Researcher: The target is a SAM-dependent methyltransferase from Streptomyces buecherae.

Target sequence: MADQVAVRTAALDTALLEAAATGRTQVVPLACGMDARAYRLDWPAGTRVFQVDFEAVLDFRTRALRAAGASPRCEVVDVATDLREDWGAAFRAAGFDPTARTAWLAEGLVYGLPSVAADGLLDAISALSAPGSTLALDHGEDGELSRAARTAVSPDFTDLWRGGPRTDLDVWFRRGGWAPLIRDIGLVAVEYGRPTPKAFDPRRAGTGRRGWLIQAMRQPLPAGDVPQGLAGASAP

Starting minibinder: RELTKKDVLAIILRENFFPKDFSYMPPEDRKASLEVMKAFFNQFEKEFPDVEHEDWLEAKKKFKEIFKKE

Modeller: All structures and binding changes here are computed predictions, not experimental observations.

Researcher: The first trial puts F18→H in the binder's first helix and Q43→F in its second. How does it compare with the starting design, our incumbent?

Modeller: It is predicted to bind far more weakly, so the incumbent stays. Unlike F18, H18 reaches target V5, and F43 keeps the glutamine's neighbours, target F60, R63 and A64. But binder R14 loses its salt bridge to target D53, and binder L3 and F44 leave target F60 and M34 respectively. Those losses may outweigh the gains.

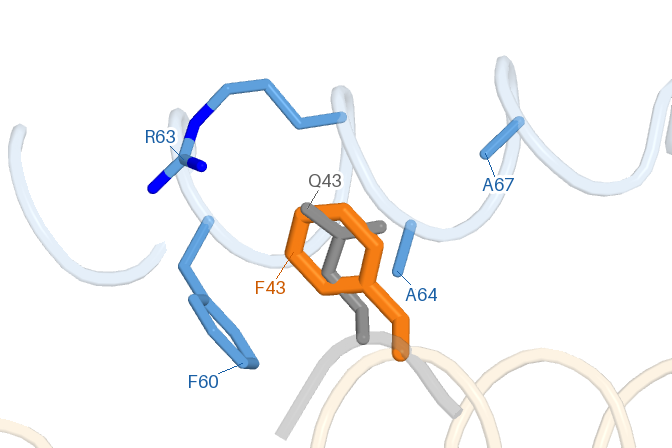
Q43→F beside target F60, R63 and A64, with the old side chain gray, the new one orange and target residues blue. Here and below, any dashes link polar atoms that lie close in one sampled model; the discussion ignores those that don't recur across predictions.

Researcher: Would S33→N with Q43→Y, both in the second helix, loosen the grip?

Modeller: Yes, the predicted grip is far weaker. Binder S33 originally rests against target R40, and Q43 against target F60, R63 and A64. The variant cannot be placed reliably, so its contacts offer no explanation.

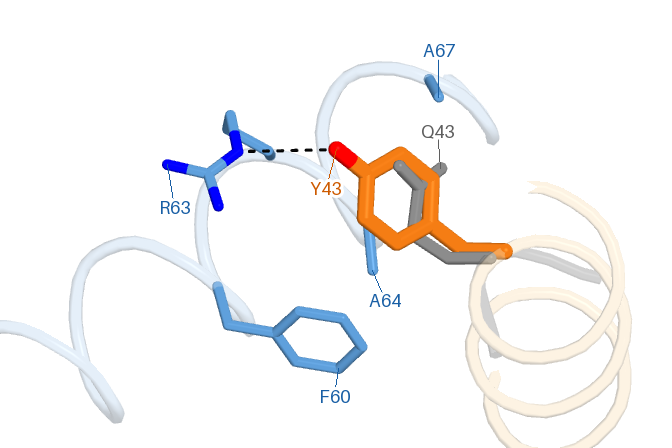
Q43→Y with target F60, R63 and A64.

Researcher: Do S33→A and E47→T, in that same helix, improve the fit?

Modeller: No, predicted binding worsens greatly, and the placement is again uncertain. Binder E47 normally lies against target F60 and forms a salt bridge with target R63. Short, uncharged threonine cannot make that bridge, a plausible cost, though alanine also removes the serine hydroxyl near target R40.

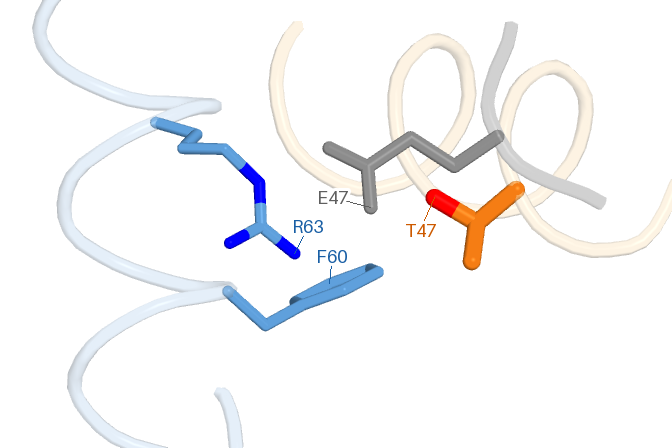
E47→T with target F60 and R63.

Researcher: How does N16→A in the first helix, with S33→M, compare?

Modeller: Predicted binding is about the same, and the incumbent stays. Alanine gives up the asparagine's hydrogen bond to the backbone of target C32 and its contact with target M34, while the methionine still meets target R40. Binder Y24 trades target A10 and D13 for A6 and V7. Either the hydrogen bond matters little or other changes offset it.

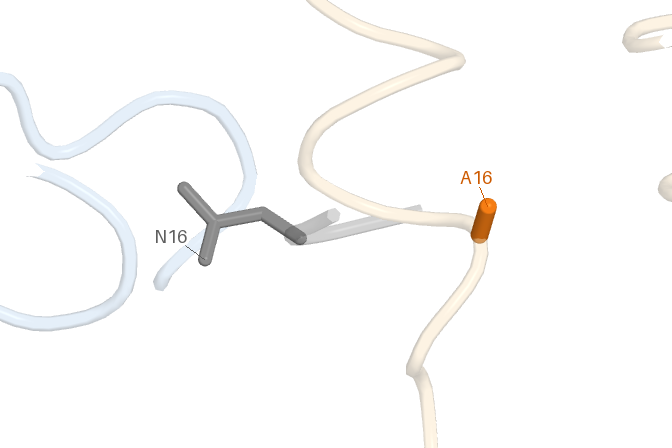
N16→A, with the old binder laid onto the new pose and no target residue close enough to draw.

Researcher: Would D21→L, in the loop between those helices, and Q43→D cost any grip?

Modeller: Yes, a great deal in the prediction, with no dependable pose. Leucine cannot keep binder D21's salt bridge to target R194, and aspartate puts a short, charged group where glutamine lies against target F60 and A64. Either could be responsible.

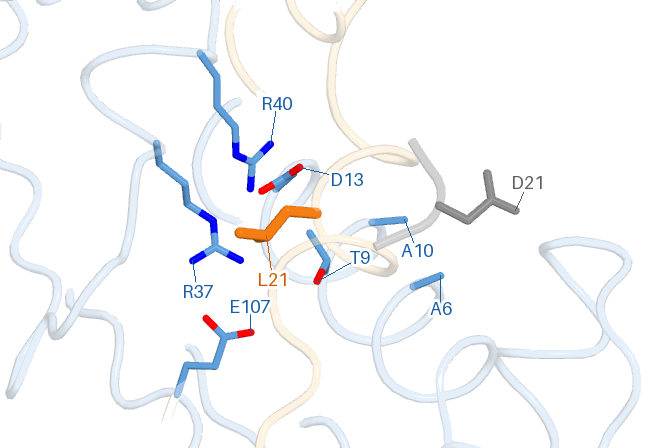
D21→L, laid onto the earlier design's pose, with target A6, T9, A10 and D13 among the residues drawn.

Researcher: Is the fit better with L3→F and S23→W in loops, plus D29→I and S33→Q in the second helix?

Modeller: No, predicted binding worsens. Binder F3 covers target A56, V57 and F60 as leucine does, and Q33 hydrogen-bonds to target R40. However, W23 finds no steady partner where serine grazes target R194, and I29 forfeits the aspartate's salt bridge to target R73. The pose also shifts, making blame hard to assign.

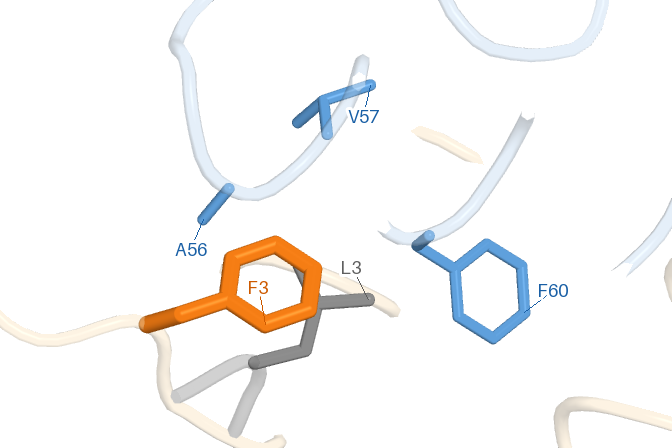
L3→F with target A56, V57 and F60.

Researcher: How does the binder fare with A39→T and Q43→F in the second helix?

Modeller: It is predicted to bind far more weakly and has no trustworthy placement. Binder A39 only skims target A64 and A68, where branched threonine might crowd. Every replacement of binder Q43 so far accompanies a large drop, suggesting glutamine suits that spot, although none is tested alone.

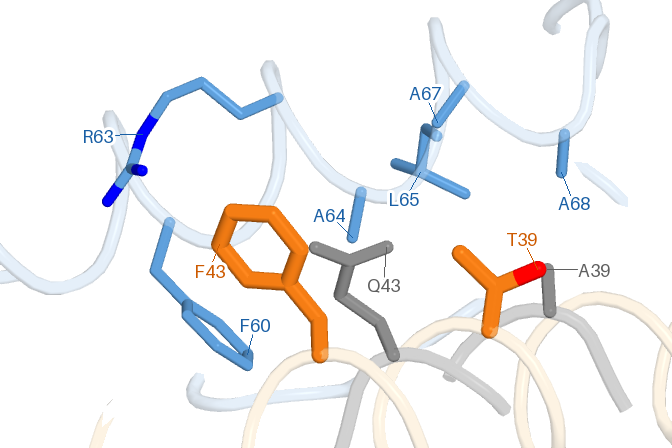
Q43→F and A39→T with target F60, R63, A64 and A68.

Researcher: Would D29→Q and E35→K, also in that helix, weaken its hold?

Modeller: No, the predicted hold tightens, and this becomes the incumbent. Binder E35 has no steady partner, whereas K35 hydrogen-bonds to the backbone of target G69 and leans on A70. Lysine's long chain can deliver a donor that glutamate lacks. Binder Q29 abandons the bridge to target R73 and just brushes R40 and L41, while binder A32 and V36 gain target R40 and L65 respectively. The credit belongs to the pair.

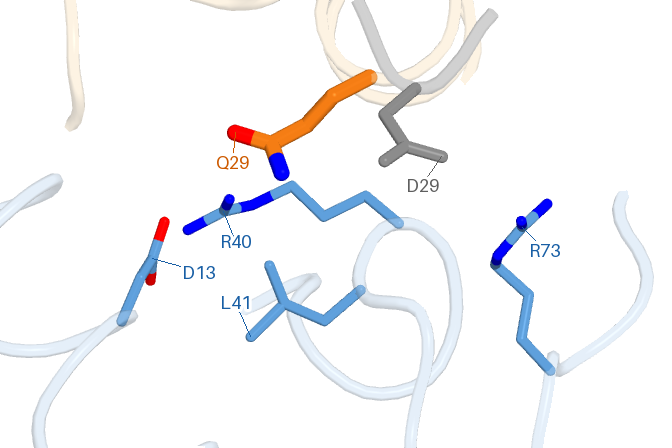
D29→Q with target R40, L41 and R73.

Researcher: Do I12→L in the first helix and A32→G in the second improve complementarity?

Modeller: No, predicted binding is essentially unchanged, so neither is kept. Binder position 12 has no steady contact either way. Glycine removes the methyl resting on target R40, apparently at little net cost.

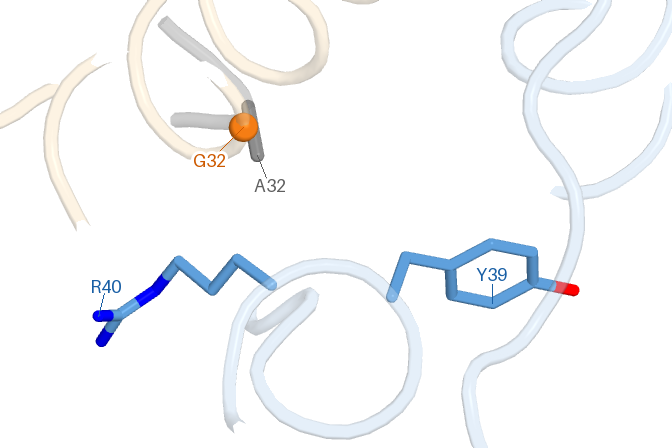
A32→G with target Y39 and R40.

Researcher: What happens to binding with V36→W and F40→Q in the second helix?

Modeller: It is far weaker in the prediction, and the pose is unreliable. Binder V36 sits against target A36 and L65, and binder F40 among target M34, R61, A64 and L65. Tryptophan may be too bulky for the valine's place, while polar glutamine probably suits the ring's largely nonpolar surroundings poorly.

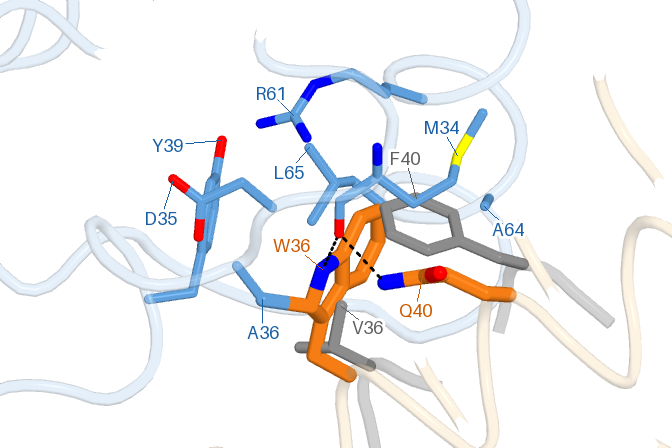
F40→Q and V36→W with target M34, A36, R61, A64 and L65.

Researcher: Would P19→L, at the end of the first helix, and S33→V loosen the grip?

Modeller: No, the predicted grip is about the same, and the incumbent remains. Neither proline nor leucine holds the target steadily, and valine meets target R40 as serine does. The pose shifts and binder Y24 gains target A6, without evident benefit.

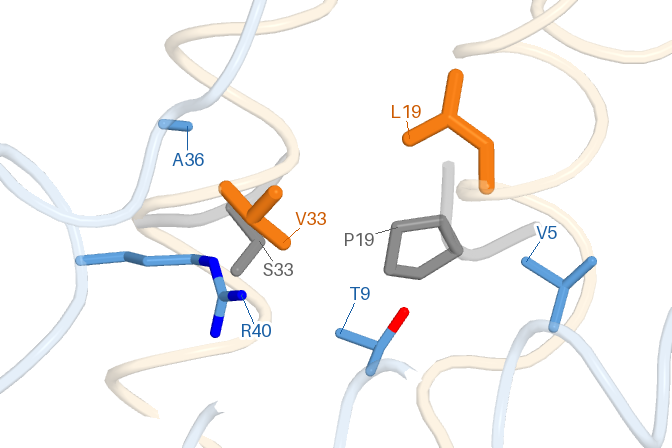
S33→V and P19→L with target V5, T9, A36 and R40.

Researcher: Do E15→Q in the first helix and A39→E in the second give a better fit?

Modeller: No, predicted binding declines. Binder position 15 leaves target M34 and only grazes target R8 and E107. Binder E39 reaches target A68, but the pose moves, binder A32 leaves target R40, and binder K35 loses its hydrogen bond to target G69. Giving up those recent gains may explain the decline.

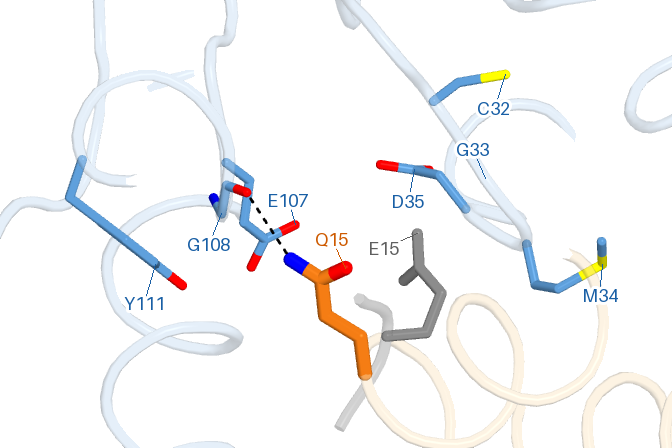
E15→Q with target M34, E107 and neighbouring residues.

Researcher: How does K5→E in the first helix, with S33→E, compare with the incumbent?

Modeller: It is predicted to bind far more tightly and takes over as incumbent. Where lysine has no steady partner, binder E5 touches target A56 and forms a salt bridge with target R63. Binder E33 adds a salt bridge to target R40, which none of the uncharged residues tried there can make. Pairing acids with arginines probably helps, though neither substitution is isolated. The pose also shifts, bringing binder L9 onto target V57 and F60.

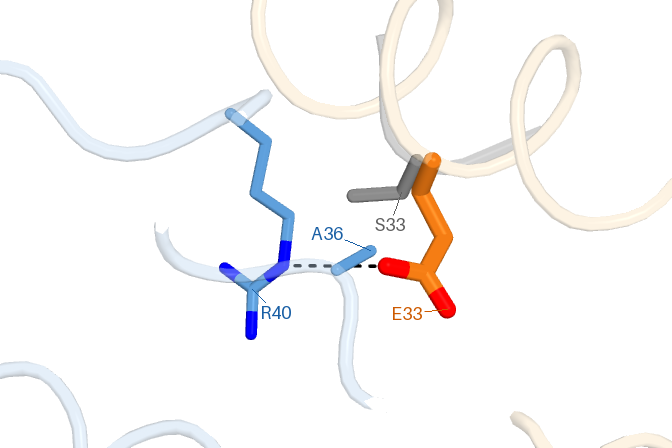
S33→E with target A36 and R40.

Researcher: Would Q29→I and F40→I, in the second helix, sacrifice grip?

Modeller: Yes, the predicted grip loosens greatly. In the incumbent, binder Q29 now hydrogen-bonds to target R40, which isoleucine cannot do. Binder I40 retains target M34 and F60 but loses the ring's reach to R61, A64 and L65. As the pose shifts, binder L9 and I12 leave target V57. Nonpolar character alone seems insufficient at position 40, though the lost hydrogen bond may also count.

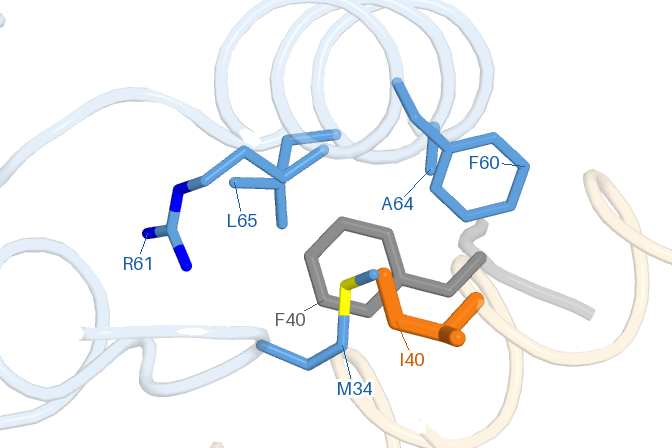
F40→I with target M34, F60, R61, A64 and L65.

Researcher: Does the fit improve with I11→E, L13→I and P19→S in the first helix, plus V51→S in a loop?

Modeller: Yes, predicted binding improves, making this the incumbent. Binder I13 keeps the leucine's contact with target M34 and adds F60, while binder N16 gains a hydrogen bond to the backbone of target M34. Conversely, binder E11 loses the isoleucine's contacts with target R147 and A148, and S19 merely skims target V5, where proline rests. Position 51 makes no steady contact either way. A closer fit around M34 and F60 may explain the gain, but no substitution can be singled out.

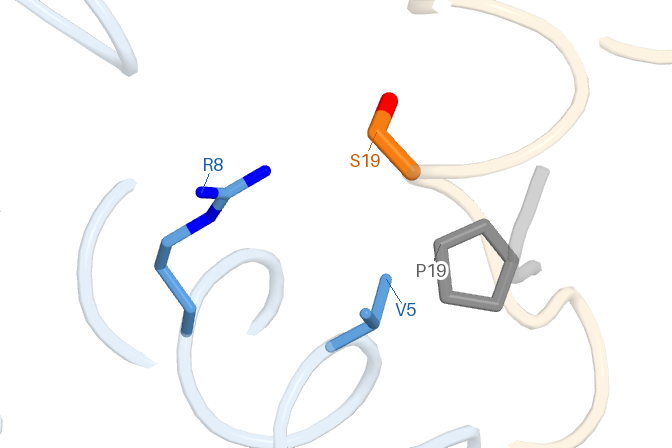
P19→S with target V5 and R8, the old binder laid onto the new pose.

Researcher: How does N16→D, with Y24→W in the connecting loop, compare?

Modeller: Predicted binding is about level, so the incumbent stays. Aspartate still touches target M34 but loses the backbone hydrogen bond. Tryptophan keeps the tyrosine's contact with target A10 and spreads onto A6, V7, Y192 and R194. The extra coverage brings no net gain, perhaps because the changes cancel.

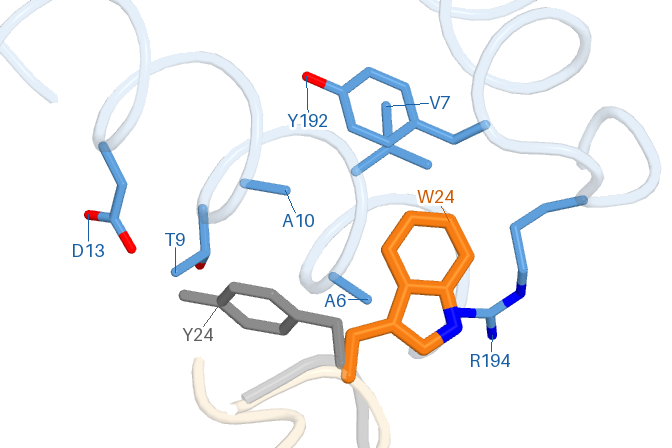
Y24→W with target A6, V7, A10, Y192 and R194.

Researcher: Which design comes out best overall?

Modeller: The current incumbent, carrying K5→E, I11→E, L13→I, P19→S, D29→Q, S33→E, E35→K and V51→S. It has a confidently modelled interface and is predicted to bind far better than the start.

Final sequence: RELTEKDVLAEIIRENFFSKDFSYMPPEQRKAELKVMKAFFNQFEKEFPDSEHEDWLEAKKKFKEIFKKE

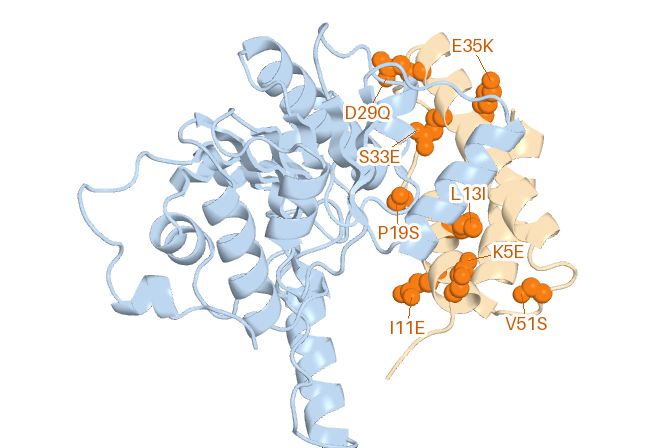
The whole final complex, target pale blue and binder pale orange, with side chains that differ from the start as orange spheres.

Researcher: What does this target want from a binder?

Modeller: The predictions favor a nonpolar core flanked by charge pairs, with the caveat that every trial combines substitutions. Binder L9, I12, I13, V36, F40 and F44 cover the patch around target M34, V57, F60 and L65. The favored arrangement has a broad aromatic ring at 40, a compact side chain at 36, alanine at 39 and glutamine at 43.

At the edges, the predictions favor acids at binder positions 5 and 47 for target R63, and at 33 for target R40. Glutamine at 29 also hydrogen-bonds to that R40, and lysine at 35 reaches the backbone of target G69. Binder positions 16, 19 and 24 appear more tolerant.

The predictions argue against aromatics or aspartate at binder position 43, smaller or polar residues at 40, great bulk at 36, isoleucine at 29 and removing the charge at 47.